The target is the dual adapter for phosphotyrosine and 3-phosphotyrosine and 3-phosphoinositide-like isoform X3 of Liolophura japonica, possibly just one domain of it. Its site spans a strand with exposed hydrophobic side chains, a neighbouring helix and the C-terminal loop.

Target sequence: MYISSSLVDSQQSILWHSVSPEISSYVWFHGDLNREESQAKLLSRHKDGMYVVRNSSHQSFRYCLSVYFSTKVYHIPIRMEDGMFSLGDKRHHNPNFSCVPDLIAHFQQFPLFLKRDKSLQTNLLLALPK

Starting minibinder, 93 residues: EEEDAADAEDAGGAGDYEVEPPTPEQMREMMPRALEQGAEYLLYLIRMFEKTGDKNYLRAARELEDQLEQMAKNSEAFKEYTEAYQELKEKAQ

This is the structural model for those sequences.
Amino acid sequence: MYISSSLVDSQQSILWHSVSPEISSYVWFHGDLNREESQAKLLSRHKDGMYVVRNSSHQSFRYCLSVYFSTKVYHIPIRMEDGMFSLGDKRHHNPNFSCVPDLIAHFQQFPLFLKRDKSLQTNLLLALPK
Amino acid sequence: EEEDAADAEDAGGAGDYEVEPPTPEQMREMMPRALEQGAEYLLYLIRMFEKTGDKNYLRAARELEDQLEQMAKNSEAFKEYTEAYQELKEKAQ
């Protein structure tokens, strides 16, 4: 069967011209948390896969996915290049998406695999409640 | 102490880890545990809503339920976990 989830989301975006659901309406978006606040909350919960999407203060990207894996919080940039969003700085054929909600929906269904030179971190993404 | 995170920063110098797609075998191995962990978290969110009345827990629970249903539909490897998921869903009502 074809992978059509992102096509459906793109069709909805096209139909409404200027409408993506406001990112602030998503349960996983914490627009009031900065990097340090997000880290503190995620560390206090210390539950693998627990995450937020937040605003970033960085000039090059507007959003960051902050996620807890095994004692550490990873702050992963959500980059935009040529109008498409992707997760992280390395482009090892990682998928890209027309909007951040589509990116998050993908990783909610296909759990994030985050490779570090010493270990592979993976878990179901679990949204930190507001 | 590693307070300067070697893991990641907002400043995009993140060359020490990478996001990569899973192999089908990695996905197969991970999904049963992922569904179990998701179901446990779903129960937690529902209990927190019942205890506090805070609707943020209910909204998170509803989104997680949708997430788990989509995962279960996408994987034949998790048929045996469908029964456990349905039992937890029944308890959540």

All structures and binding changes here are computed predictions, not laboratory measurements. Each mutant is made from, and compared with, the current lead, initially the starting design. Substituted residues are the binder's, and the partners they touch are the target's.

Problem 1. Binder Ala11 grazes target His58 and Phe61, Met30 rests on Pro111 and Asn123, and Met71 on Gln109 and Leu124. What does Ala11Gly/Met30Ala/Met71Leu do?

Solution. Predicted binding is essentially unchanged. Leu71 keeps methionine's partners, while Gly11 and Ala30 only brush the target, suggesting that Met30's packing is dispensable.

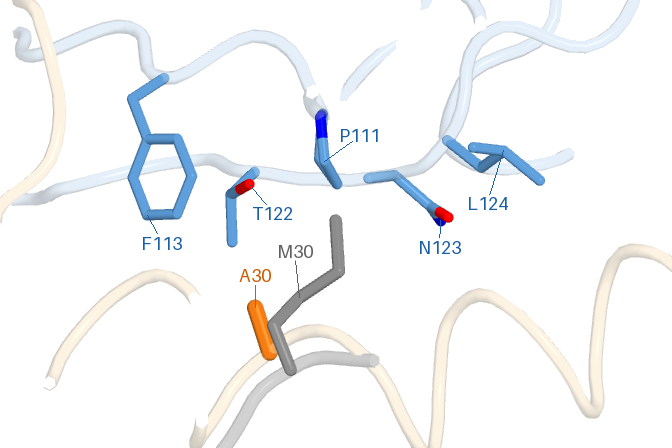
Met30Ala near target Pro111, Phe113 and Asn123, with the old side chain gray, the new orange and target residues blue. Dashes in these pictures mark polar contacts in a single prediction; the text counts only contacts that most of the models share.

Problem 2. In the binder's loop, Ala14 has no lasting partner, while Tyr17 contacts target Tyr74, Ile76, Leu114 and Arg116 and hydrogen-bonds to the His75 backbone. How does Ala14Val/Tyr17His fare?

Solution. It is predicted to be neutral. Val14 grazes Asp89, and His17 retains Ile76 and Leu114, so a smaller ring apparently suffices.

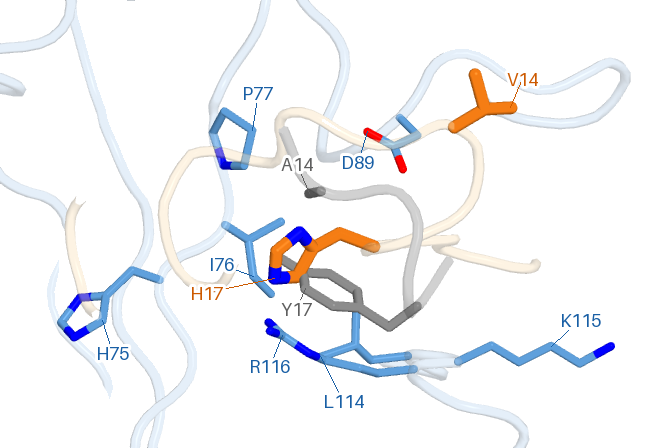
Ala14Val/Tyr17His near target Ile76, Asp89 and Leu114.

Problem 3. On binder helix 2, Met31 touches target Pro111. Tyr41 lies against Lys47, Met50 and Leu126 and hydrogen-bonds to the Ala127 backbone. What follows from Met31Leu/Tyr41Leu?

Solution. Predicted binding is greatly reduced. The binder shifts, Leu31 disengages, and Leu41 meets Lys47, Leu125 and Leu126 without the hydrogen bond. Losing tyrosine's ring and hydroxyl is a plausible cause.

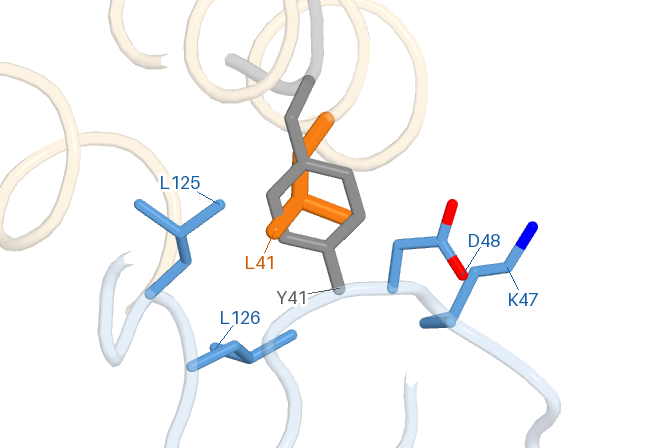
Tyr41Leu near target Lys47, Leu125 and Leu126.

Problem 4. Binder Asp7 and Gly13 lack steady partners. Glu20, on the binder's strand, pairs backbones with target Phe113 and touches Lys115. What about Asp7Arg/Gly13Phe/Glu20Lys?

Solution. It scores about level with the current lead. In a shifted pose, Lys20 loses the pairing and Phe13 grazes Tyr74, while a salt bridge from Arg7 to Asp89 may compensate.

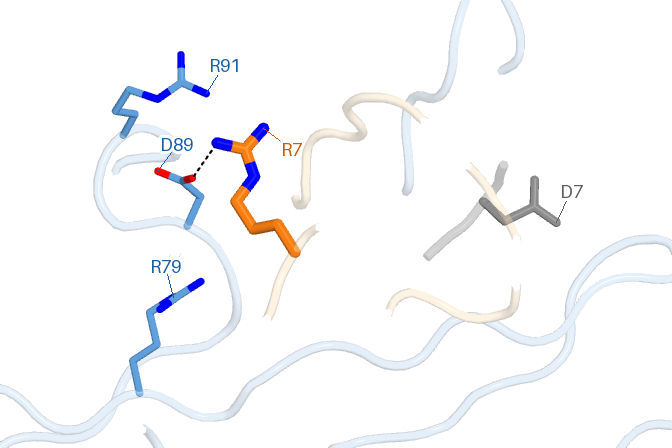
Asp7Arg near target Arg79, Asp89 and Arg91.

Problem 5. Binder Ala11 skims target His58 and Phe61, and Tyr41 bonds to the C-terminal loop. How does Ala11Trp/Tyr41Arg compare?

Solution. It is predicted to diminish binding sharply. The binder cannot be placed reliably, so new contacts are unknown. Arginine's positive charge may suit the surroundings of target Lys47 poorly, though the bulky tryptophan could contribute.

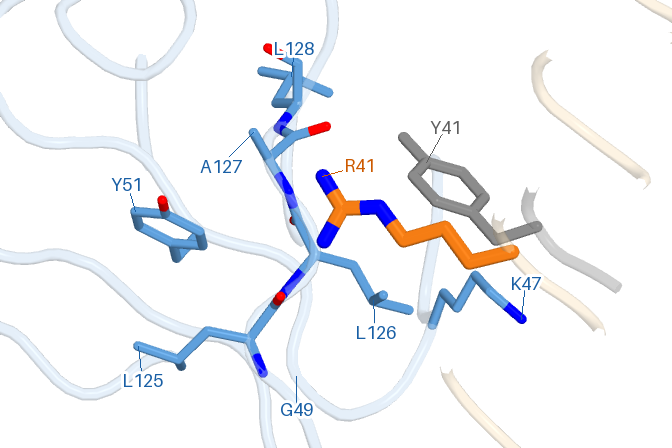
Tyr41Arg, overlaid on the current lead's pose, near target Lys47 and Leu126.

Problem 6. Binder Ala11 makes only glancing contact, while on helix 2 Gln26 touches target Phe113 and Gln37 hydrogen-bonds to Asn123. What does Ala11Leu/Gln26Ile/Gln37Leu do?

Solution. It scores far below the current lead, with no dependable placement. Leucine cannot reproduce Gln37's hydrogen bond, which may matter, but no substitution is isolated.

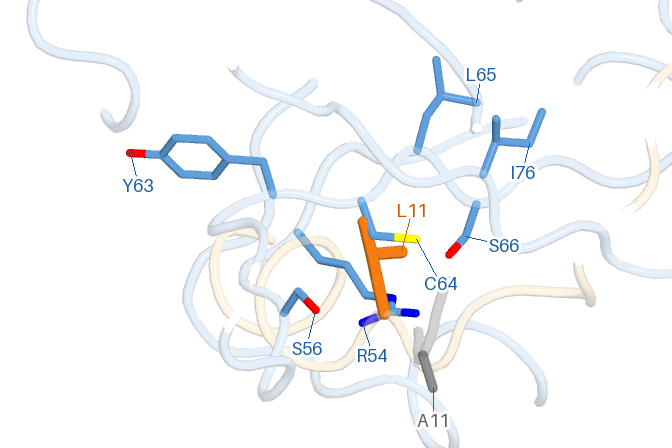
Ala11Leu, overlaid on the current lead's pose, near target Arg54 and Cys64.

Problem 7. Binder Pro21 has no steady partner, Ala11 grazes target His58 and Phe61, and Tyr44 grazes Arg45. What of Ala11Ser/Pro21Tyr/Tyr44Asp?

Solution. The predicted effect is neutral. Ser11 sits free, Tyr21 meets Pro95, and Asp44 forms a salt bridge with Lys47. These added contacts seem to bring little net benefit.

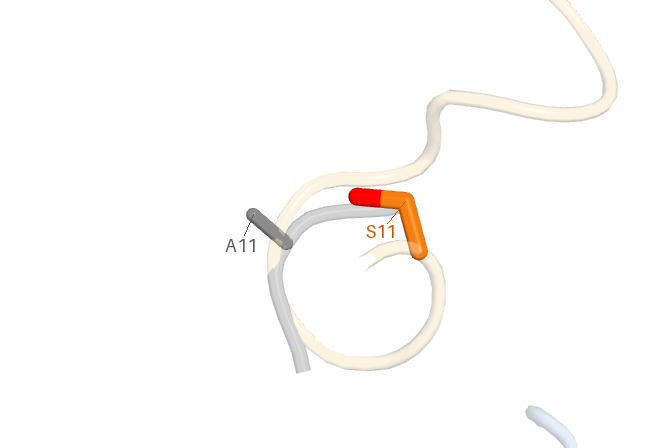
Ala11Ser, with no target residue close enough to draw.

Problem 8. Binder Glu20 pairs with target Phe113, and Gln67 on helix 3 hydrogen-bonds to the Gln108 and Leu125 backbones. How does Glu20Asp/Gln67Phe fare?

Solution. It is predicted to be strongly deleterious, and no trustworthy pose emerges. Phenylalanine may crowd the target's helix, and aspartate generally suits strands poorly.

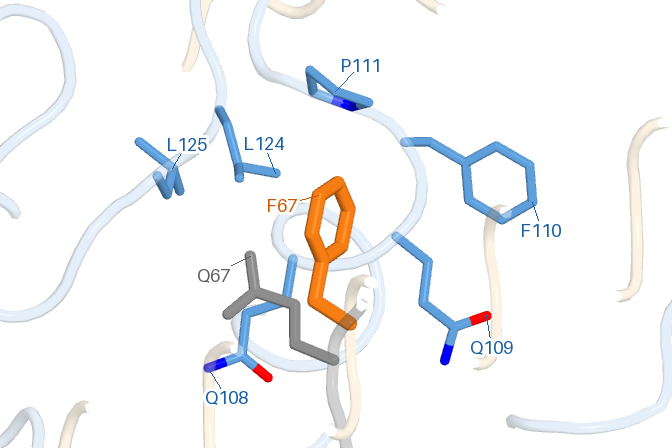
Gln67Phe, overlaid on the current lead's pose, near target Gln108 and Leu125.

Problem 9. Binder Ala5 sits free, Glu20 pairs with target Phe113, and Met27 covers Phe110 and Pro111. What does Ala5Leu/Glu20Asp/Met27Asp do?

Solution. Predicted binding is much reduced. The binder shifts: Leu5 grazes Asp89, Asp20 trades strand pairing for a salt bridge with Lys118, and Asp27 disengages. Aspartate probably suits neither the strand nor the hydrophobic patch.

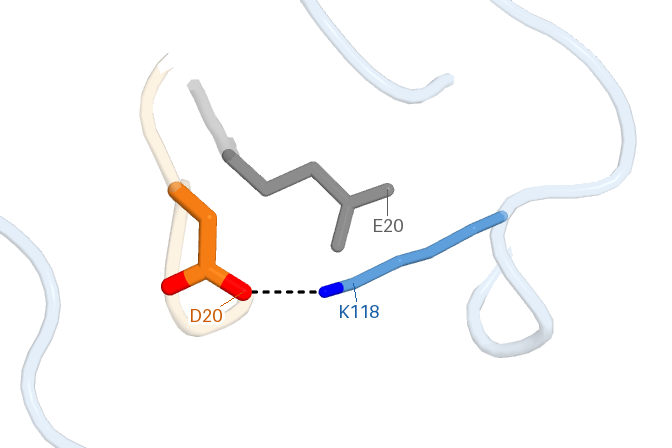
Glu20Asp near target Lys118.

Problem 10. Binder Glu20 and Gln26 both contact target Phe113. What happens with Glu20Ile/Gln26Leu?

Solution. Predicted binding stays about the same. Ile20 keeps the backbone pairing, and both new side chains lie against Phe113 and Leu120. Contacts lost by binder Met30 and Glu63 may offset this hydrophobic gain.

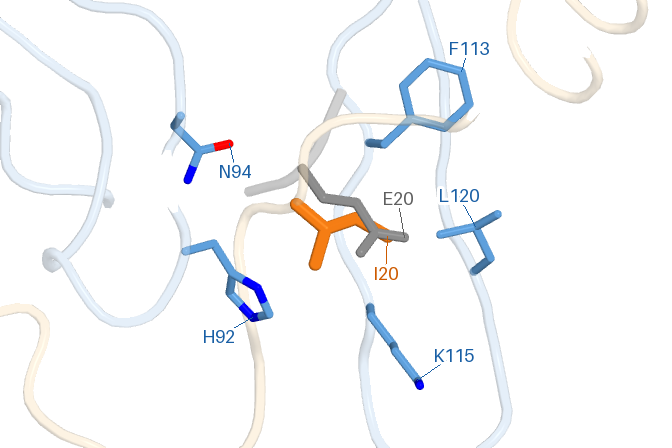
Glu20Ile near target Phe113, Lys115 and Leu120.

Problem 11. Binder Glu18 pairs backbones with target Lys115, and Leu68 on helix 3 just reaches Leu124. How does Glu18Gln/Leu68Ala compare?

Solution. It scores far below the current lead. Gln18 keeps the pairing and adds a hydrogen bond to Lys115, yet the binder shifts and its Pro22 leaves Phe113. Local contacts do not explain the drop; Leu68 may support the binder's fold.

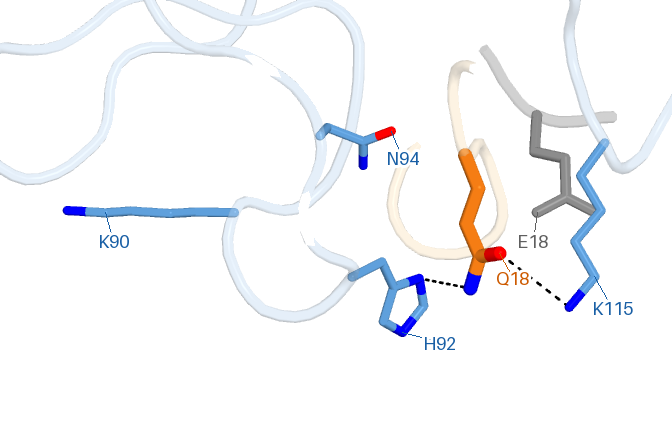
Glu18Gln near target His92 and Lys115.

Problem 12. Binder Ala8 has no lasting contact, Glu18 pairs with target Lys115, and Met31 touches Pro111. What about Ala8Ile/Glu18Phe/Met31Phe?

Solution. It is predicted to be neutral. Ile8 grazes Phe61, Phe18 rests on Arg116 and Lys118, and Phe31 disengages. Strand pairing is lost, perhaps balanced by new salt bridges from binder Glu9 to target Arg35 and Arg54.

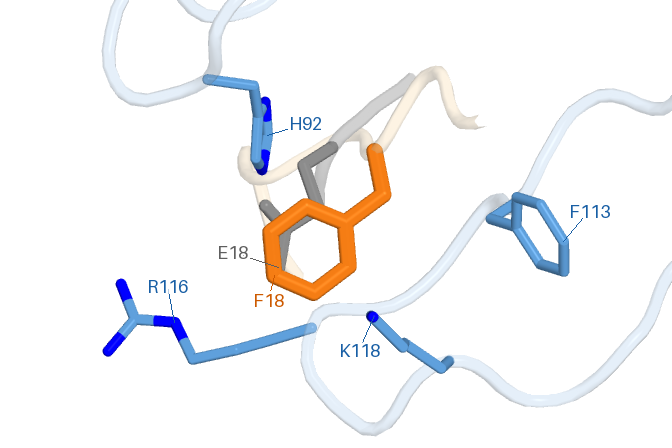
Glu18Phe near target Arg116 and Lys118.

Problem 13. Binder loop residues Gly12 and Ala14 lack steady partners, while Met71 contacts target Gln109 and Leu124. What does Gly12Ile/Ala14Pro/Met71Trp do?

Solution. It is predicted to diminish binding greatly. Ile12 and Trp71 only skim the target, Pro14 stays free, and the shifted binder loses strand pairing. An oversized tryptophan or a stiffened loop could be responsible.

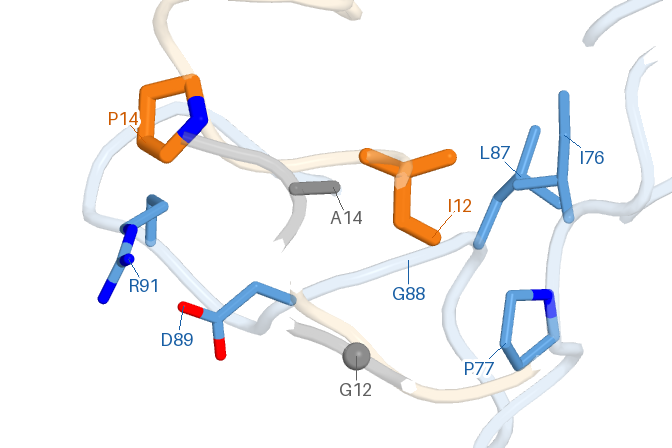
Gly12Ile/Ala14Pro near target Pro77, Leu87 and Asp89.

Problem 14. Binder Asp16 lightly touches target Lys115, Arg116 and Asp117, as Asp54 does Lys130 and Leu68 does Leu124. How does Asp16Glu/Asp54Leu/Leu68Ser fare?

Solution. Predicted binding is severely reduced, and the pose is too uncertain to read. As in mutant 11, removing Leu68 may loosen the binder's helices, though the other substitutions could contribute.

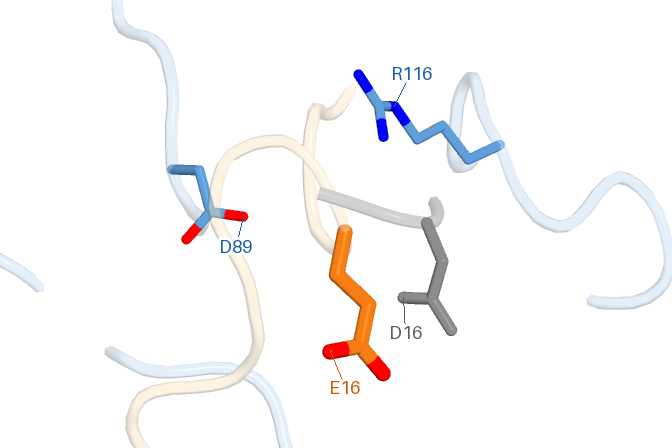
Asp16Glu near target Asp89 and Arg116.

Problem 15. Binder Tyr17 bonds to the target's His75 backbone beside Tyr74 and Ile76, and Met71 touches Gln109 and Leu124. What follows from Tyr17Phe/Met71Ala?

Solution. Predicted binding is improved, and this mutant becomes the current lead. Phe17 keeps Tyr74 and Ile76 and pairs backbones with Asp89. Ala71 sits against Gln109, hydrogen-bonding to it through its own backbone. The smaller side chain may let helix 3 settle closer, although neither substitution is tested alone.

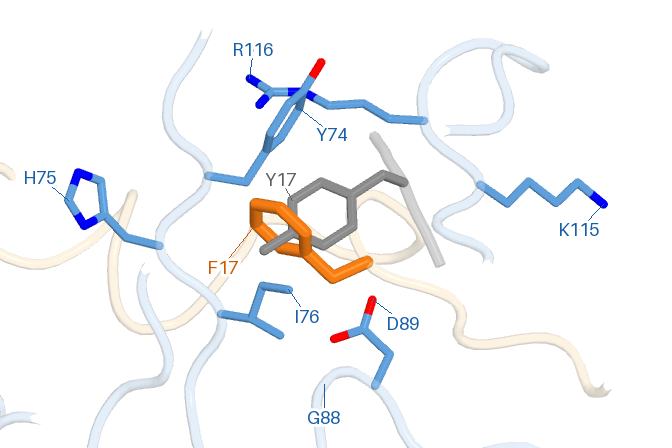
Tyr17Phe near target Tyr74, Ile76 and Asp89.

Problem 16. Binder Phe17 contacts target Tyr74, Ile76 and Asp89, Glu20 contacts Phe113 and Lys115, and Gln67 bonds to Gln108 and Leu125. What does Phe17Leu/Glu20Ile/Gln67Ala do?

Solution. It is predicted to boost binding and becomes the current lead. In a shifted pose, Leu17 keeps Tyr74 and Ala67 rests on Gln108. Ile20 preserves strand pairing amid His92, Phe113, Lys115 and Leu120. Since Ile20 also appears in the neutral mutant 10, the gain may depend on combining it with smaller side chains elsewhere.

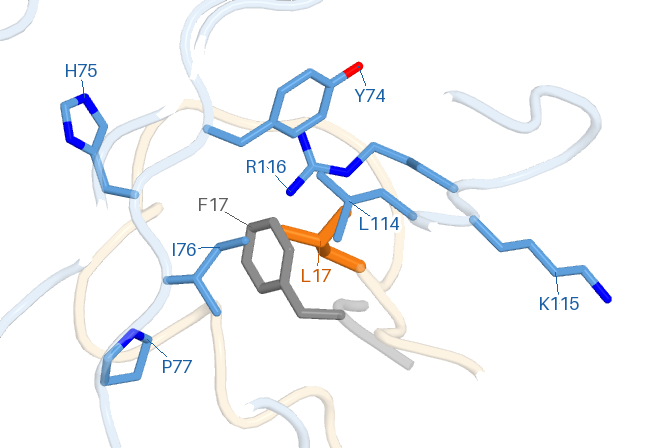
Phe17Leu near target Tyr74, Ile76 and Leu114.

The best design overall carries Tyr17Leu/Glu20Ile/Gln67Ala/Met71Ala relative to the start: EEEDAADAEDAGGAGDLEVIPPTPEQMREMMPRALEQGAEYLLYLIRMFEKTGDKNYLRAARELEDALEQAAKNSEAFKEYTEAYQELKEKAQ

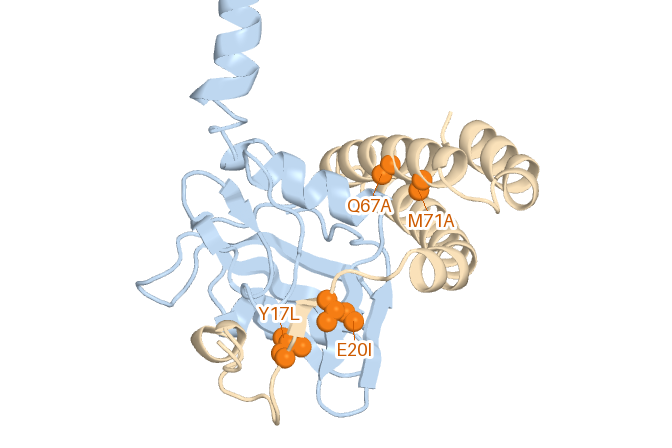
The final complex, with the target pale blue, the binder pale orange and substituted side chains as orange spheres.

The predictions favor a binder strand whose positions 18 and 20 pair with target Lys115 and Phe113, with hydrophobic, strand-friendly isoleucine at 20 and a nonpolar residue at 17 against target Tyr74. On helix 2, they favor keeping Met27 on the hydrophobic patch, Gln37 bonded to target Asn123, and Tyr41's ring and hydroxyl at the C-terminal loop. On helix 3, they favor small residues at 67 and 71, facing target Gln108 and Gln109, with Leu68 retained.

They disfavor aspartate at binder positions 20 or 27, large aromatics at 67 or 71, and replacing Tyr41 or shrinking Leu68. Each preference is an inference, because every mutant combines several substitutions.